The binder covers an exposed strand of a bacterial DUF4160 domain-containing protein, together with the nearby loops and a patch of aromatic side chains. It is a 90-residue minibinder that pairs one of its own strands with the target's and rests two helices against that patch.

Target sequence: MSAPFTIRIVWRGIAIRVDYHARRWNGPCDHVEITSDNRVPLPVTETGYRSHFLPAGVVTPDTLEAQVTAWLDEEAAKTEWQHYQEASRQMTLF

Starting binder: GDDEPLSKKEKKEVKALFRMEPVIANGRLEYAFSIDASPEEIMSMPKKAKEFMKFMKYLAKKDHKKAMRAANRLLKRVLRAAKKLKAANQ

Predicted complex (target, then binder):
């Protein structure tokens, strides 16, 4: 199937639609669109939508869910690290 | 002109809309270009589409410096088009 290829995932309780276009506009890049249900914010987007372009073949339909999940996890870890640092500052009052 | 520098505020808006980000794919470090808006409108305008195709060509070649230059030229066109529309509606 040339495009789009659509999957739905649930990431930490958030329903997400992922649309994949192999070689968008017959060009050298693939295009991944990430849209949360009700446009709920995600670690990668406060508006609930994000386009992602990569060289063709880097992501495939078979690896799409894992790749999006990994990207969300990576960005969430940065946010969780910031919250940890804030909590640590408050704990140093003792 | 077409080469006027972006203001500090405009540069911030551009960076918020268009980002070059590392991703791990198939066990390799790759780079992705991310935008918070659908690119369909960009591709409907000949000059913007031309710059976006250059961007995609250089991204696929992993020439990130040239990819970012093409992206920056595209963003200047987007911002200048928005300014013209705003001025016409005053």
């Amino acid at each position: 199937m040339s495009a789009p290829f659509t999957i739905r995932i649930v990431w930490r309780g958030i329903a997400i639609r992922v649309d994949y276009h192999a070689r968008r506009w017959n060009g050298p890049c693939d295009h991944v669109e990430i849209t949360s249900d009700n446009r709920v914010p995600l670690p990668v987007t406060e508006t609930g939508y994000r386009s992602h372009f990569l060289p063709a073949g880097v992501v495939t339909p078979d690896t799409l869910e894992a790749q999006v999940t990994a990207w969300l996890d990576e960005e969430a870890a940065k946010t969780e690290w910031q919250h940890y640092q804030e909590a640590s500052r408050q704990m140093t009052l003792f | 002109g077409d080469d006027e520098p972006l203001s500090k505020k405009e540069k911030k808006e551009v960076k918020a809309l268009f980002r070059m980000e590392p991703v791990i794919a198939n066990g390799r470090l790759e780079y992705a270009f991310s935008i918070d808006a659908s690119p369909e409108e960009i591709m409907s305008m000949p000059k913007k589409a031309k710059e976006f195709m250059k961007f995609m060509k250089y991204l696929a070649k992993k020439d990130h410096k040239k990819a970012m230059r093409a992206a920056n030229r595209l963003l200047k066109r987007v911002l200048r088009a928005a300014k013209k529309l705003k001025a016409a509606n005053q």

Nothing here is measured in a lab: every structure and every outcome is a computer prediction. Each variant makes one replacement in the binder and is compared with the best design so far.

## A16->K in helix 1

Q: How does the A16->K variant bind compared with the starting design?

A: It is predicted to bind about as well. Neither alanine nor lysine keeps a steady contact with the target, and the starting design stays.

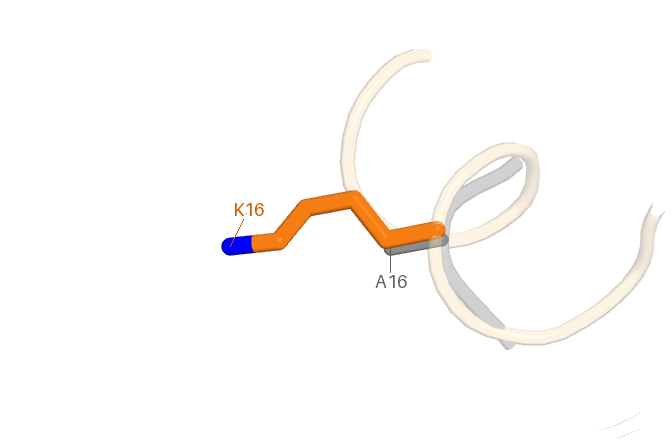
A16->K, with the old side chain gray and the new one orange; target residues, blue in these close-ups, are too distant to appear here. Throughout, dashed lines are the polar contacts of just the one model drawn; the text follows the consensus of the predictions, so the two can differ.

## I24->L in strand 1

Q: Does the I24->L variant retain less affinity than the best design so far?

A: No, its predicted affinity is about the same. Both residues hydrogen-bond to target Q67 through their backbone, which probably makes the side chain's branching unimportant. I24 stays.

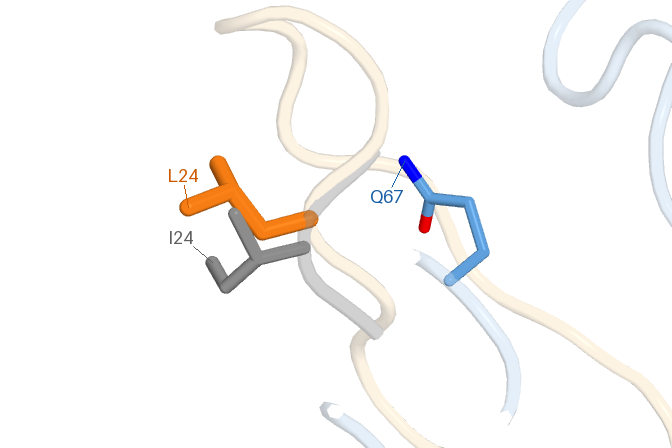
I24->L beside target Q67.

## F52->N in helix 3

Q: How does F52->N rate as a change to binding?

A: Most likely harmful, according to the prediction. Binder F52 lies against target W25 and F53, while the asparagine variant cannot be placed with confidence. A small polar amide is presumably a poor partner for those rings, so F52 stays.

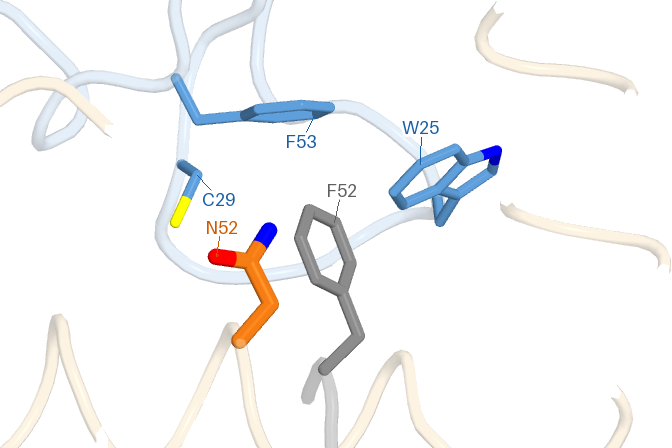
F52->N with target W25, C29 and F53.

## E40->Q in helix 2

Q: How does the E40->Q variant bind next to the best design so far?

A: Its computed binding is much the same. Neutral glutamine cannot keep glutamate's salt bridge to target R24, which suggests the bridge matters little, though the new pose is too uncertain to interpret. E40 stays.

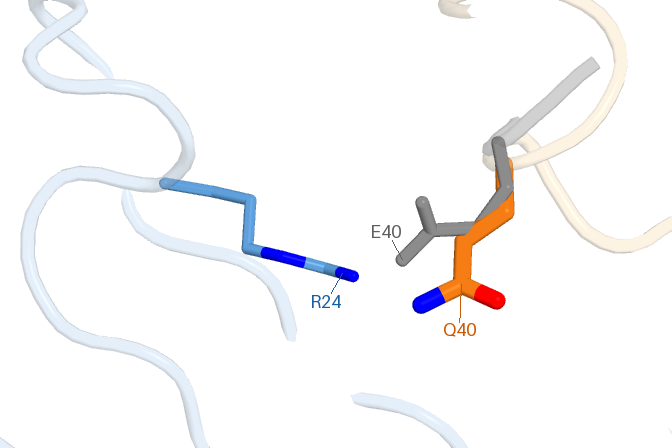
E40->Q near target R24.

## V23->I in strand 1

Q: Does V23->I leave the binder with less affinity?

A: No, it is expected to retain about as much. Valine touches target W71, and the larger isoleucine also reaches target L54. Elsewhere, binder F33 settles against target F53, but binder D36 loses its salt bridge to target R50. These changes may offset each other, and V23 stays.

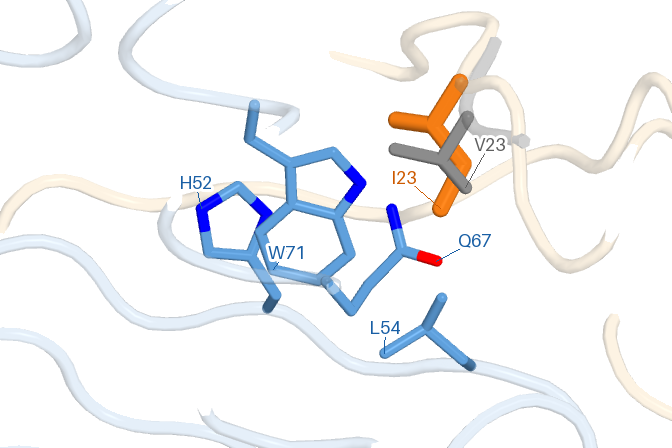
V23->I among target H52, L54, Q67 and W71.

## E21->M in strand 1

Q: How should E21->M be rated for binding?

A: Probably neutral, as modelled. Glutamate forms a salt bridge with target R50 but sits near the like charge of target E75. Methionine gives up both attraction and repulsion to lie against target H52, W71 and E75, apparently an even trade. E21 stays.

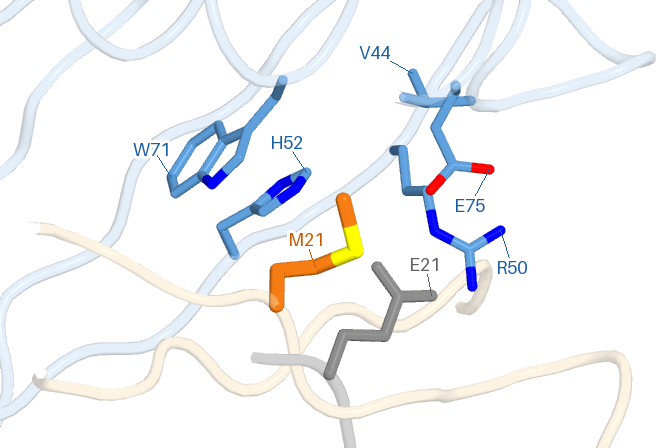
E21->M with target V44, R50, H52, W71 and E75.

## F18->G in strand 1

Q: How does the F18->G variant bind compared with the best design so far?

A: It is predicted to bind far more tightly. Phenylalanine has no lasting target contact and glycine only grazes target R50, but the binder's second strand and following loop change partners. Binder S34, D36 and A37 gain hydrogen bonds to target R50, T47 and S51, respectively. In exchange, S34 loses its bond to target H52, D36 its salt bridge to target R50, and binder I35 its packing against target S51.

Glycine's small size and backbone freedom may let this region seat better. G18 is carried forward.

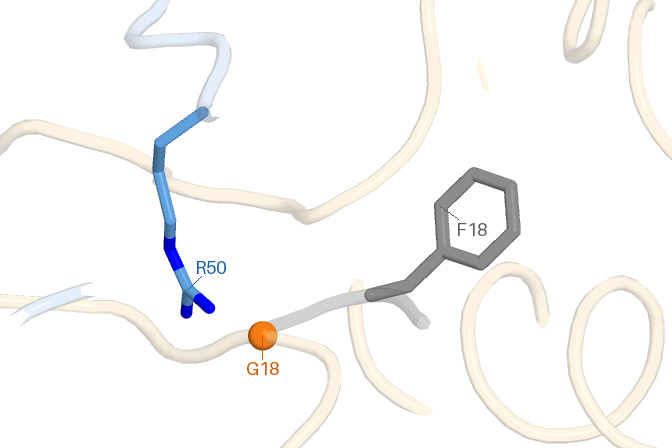
F18->G beside target R50.

## A82->R in helix 4

Q: Does the A82->R variant retain less affinity than the best design so far?

A: No, it is predicted to hold more. Neither residue has a steady partner on the target, so the contacts do not explain the gain. R82 is carried forward with G18.

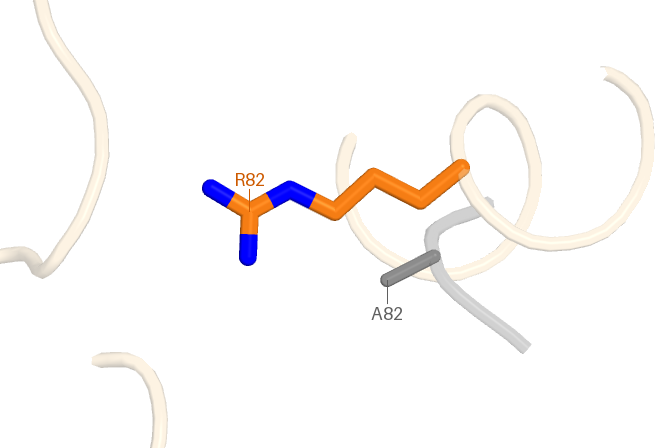
A82->R, with no target residue near enough to show.

## A16->K alongside G18 and R82

Q: How does A16->K rate in this background?

A: Most likely neutral for predicted binding. Alanine now brushes target R50, and lysine makes a backbone hydrogen bond to it, without evident benefit. A16 stays.

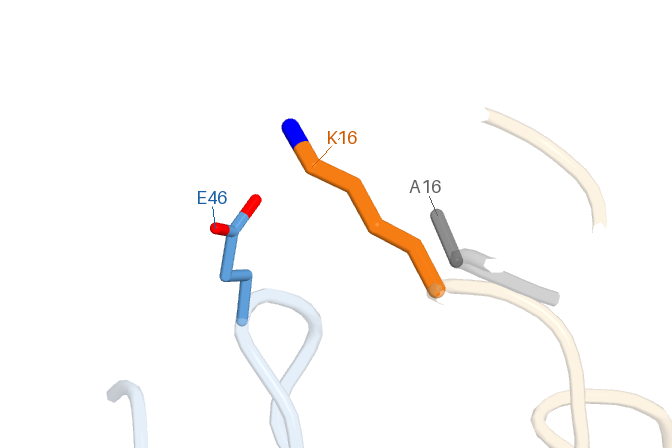
A16->K near target E46.

## A67->L in helix 4

Q: How does the A67->L variant bind relative to the best design so far?

A: It binds more weakly in the prediction. Neither residue steadily touches the target, and binder M56 and L59 actually gain packing against target F53, so the contacts leave the loss unexplained. A67 stays.

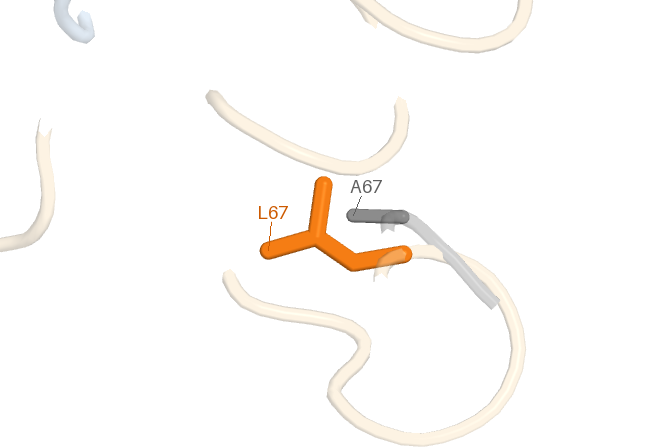
A67->L, with no target residue close enough to draw.

## A37->V in the loop after strand 2

Q: Does the A37->V variant retain less affinity?

A: Yes, it is predicted to retain far less. Alanine's backbone hydrogen-bonds to target S51, whereas valine only skims target Y49 and S51. The loop may have little room for a larger side chain. A37 stays.

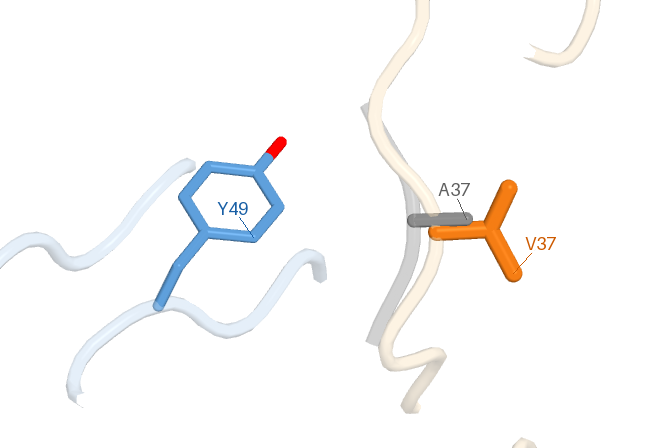
A37->V beside target Y49.

## A37->K in the same loop

Q: How does A37->K rate as a change to binding?

A: Very harmful, the prediction suggests. Lysine keeps the backbone hydrogen bond to target S51, so losing that bond cannot explain both results at this position. Valine and lysine are both bigger than alanine, making bulk the likelier shared problem. A37 stays.

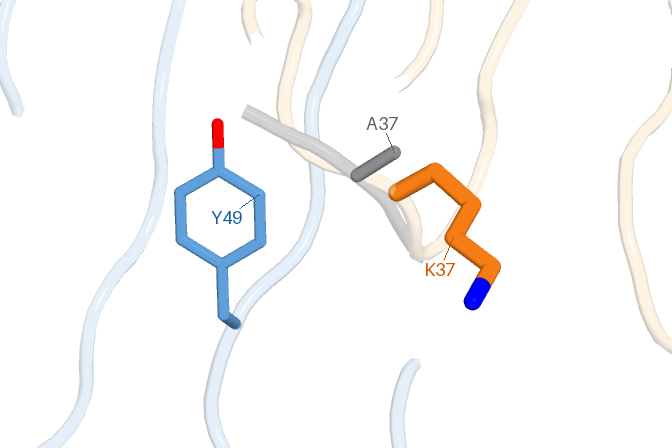
A37->K beside target Y49.

## L59->M in helix 3

Q: How does the L59->M variant bind compared with the best design so far?

A: Its modelled binding is tighter. Leucine rests on target L54 and P55, while methionine lies against target P28 and C29. Binder V23 and E30 meanwhile move their packing to target P55. A flexible, unbranched hydrophobic chain may fit the target's P28 loop better. M59 joins G18 and R82.

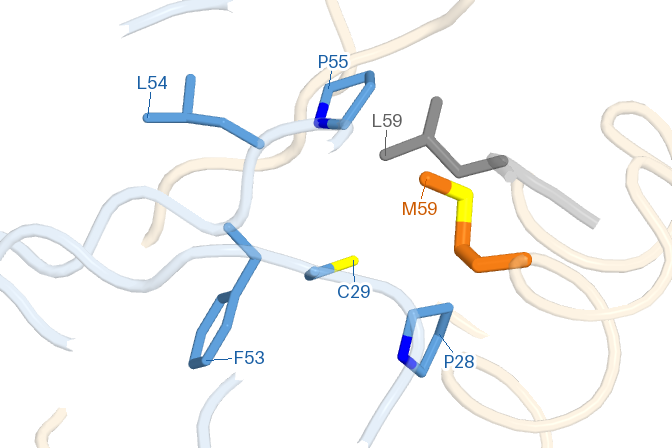
L59->M among target P28, C29, F53, L54 and P55.

## F55->P in helix 3

Q: Does F55->P leave the binder with less affinity?

A: Yes, its computed affinity falls. Phenylalanine presses against target F53, and proline keeps no stable target contact. Proline also lacks the backbone NH that a helix uses for hydrogen bonding, so it may unsettle helix 3 too. F55 stays.

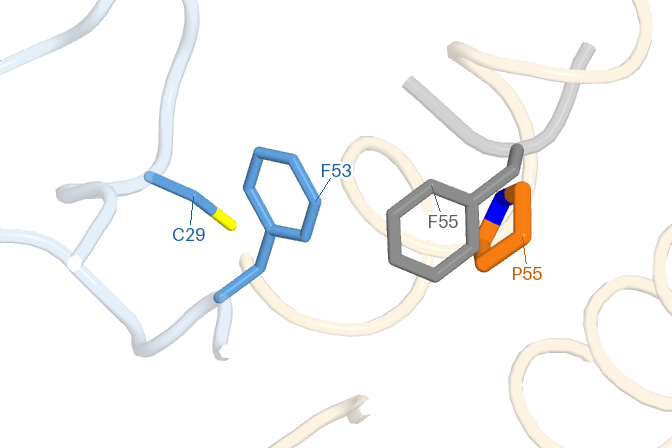
F55->P with target C29 and F53.

## I35->K in strand 2

Q: How should I35->K be rated for binding?

A: Most likely very harmful, as modelled. Isoleucine pairs backbone to backbone with target S51. With lysine, that bond is gone, the binder shifts, and the new residue hardly reaches target T47. Isoleucine's branched, hydrophobic side chain favors strands and probably holds the backbone in place for pairing. I35 stays.

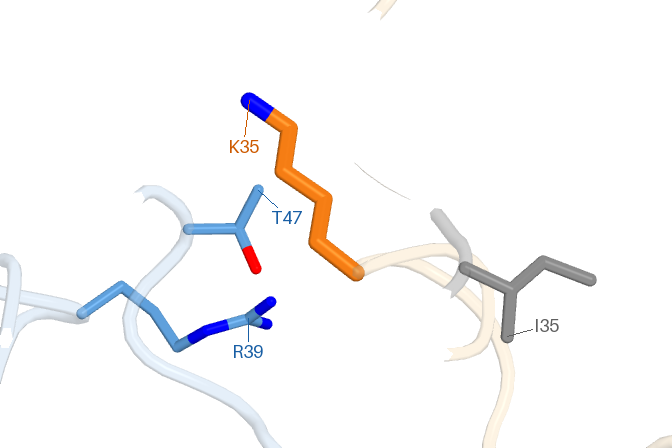
I35->K with target R39 and T47, the old binder overlaid on the new pose.

## N72->M in helix 4

Q: How does the N72->M variant bind next to the best design so far?

A: It is expected to bind about equally well. Neither side chain engages the target consistently, which may be why swapping polar for hydrophobic matters little. N72 stays.

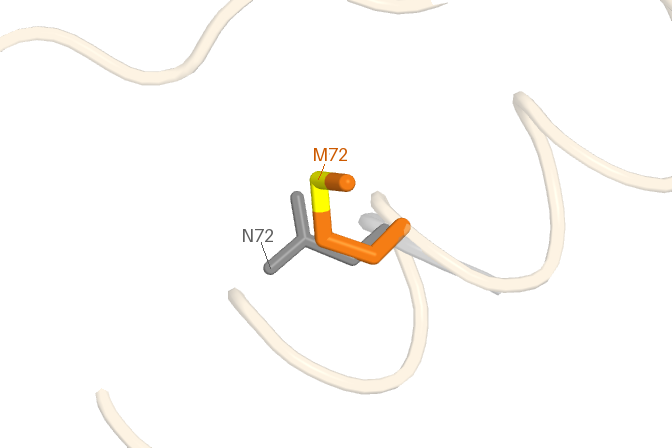
N72->M, with no target residue within drawing range.

## S38->P before helix 2

Q: Does the S38->P variant retain less affinity?

A: No, the prediction is about level. Serine and proline both sit against target Y49, and this loop position seems to accept proline's rigid ring. S38 stays.

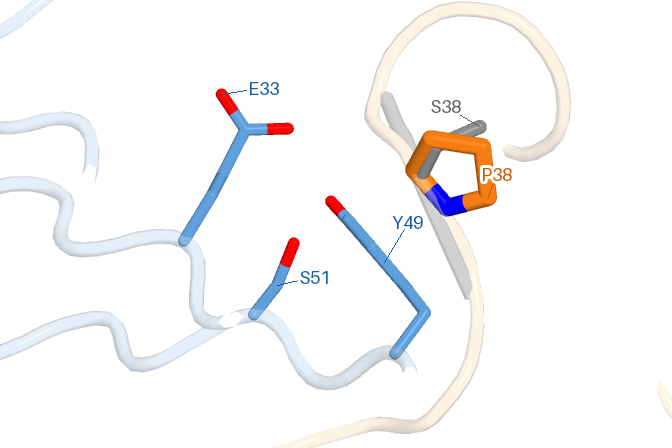
S38->P with target E33, Y49 and S51.

## F33->Y in strand 2

Q: How does F33->Y rate as a change to binding?

A: Very harmful, in all likelihood, going by the prediction. Tyrosine keeps the backbone hydrogen bond to target F53 but loses phenylalanine's packing against it, and binder D36 loses its salt bridge to target R50. The added hydroxyl may be hard to accommodate in a snug, nonpolar space. F33 stays.

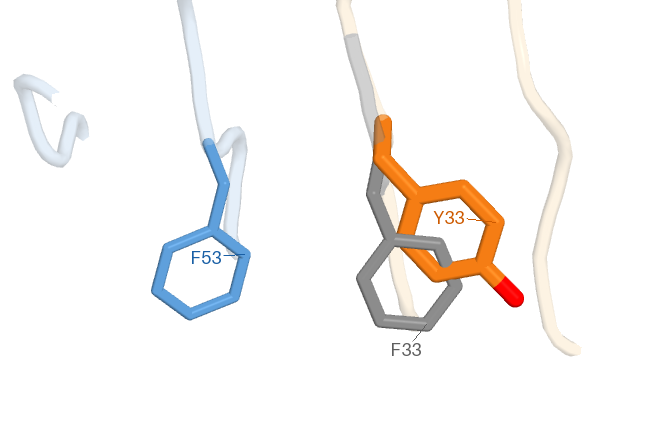
F33->Y beside target F53.

## What this target wants

The best design overall carries F18->G, L59->M and A82->R. It is predicted to bind far better than the start, with a confidently modelled interface.

Final binder: GDDEPLSKKEKKEVKALGRMEPVIANGRLEYAFSIDASPEEIMSMPKKAKEFMKFMKYMAKKDHKKAMRAANRLLKRVLRARKKLKAANQ

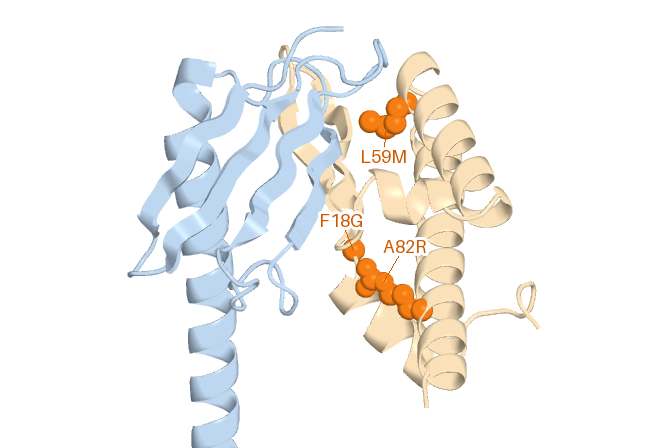
The final complex, with the target pale blue, the binder pale orange and the side chains that differ from the start as orange spheres.

The predictions favor a binder strand that pairs with the target's, with binder F33 and I35 bonding through their backbones to target F53 and S51. Their side chains matter too: phenylalanine is preferred at 33 and a branched hydrophobic residue at 35, followed by a small alanine at 37. Between them, polar binder S34 and D36 engage target R50.

Next to the strand, the predictions favor hydrophobic cover, with aromatic binder F52 and F55 against target F53, F52 also against target W25, and flexible M59 against target P28 and C29. Glycine at binder 18 and arginine at 82 are favored despite little or no direct contact.

The binder changes that the predictions argue against are a ring hydroxyl at 33, lysine at 35, extra bulk at 37, a small polar residue at 52, proline at 55 and leucine at 67.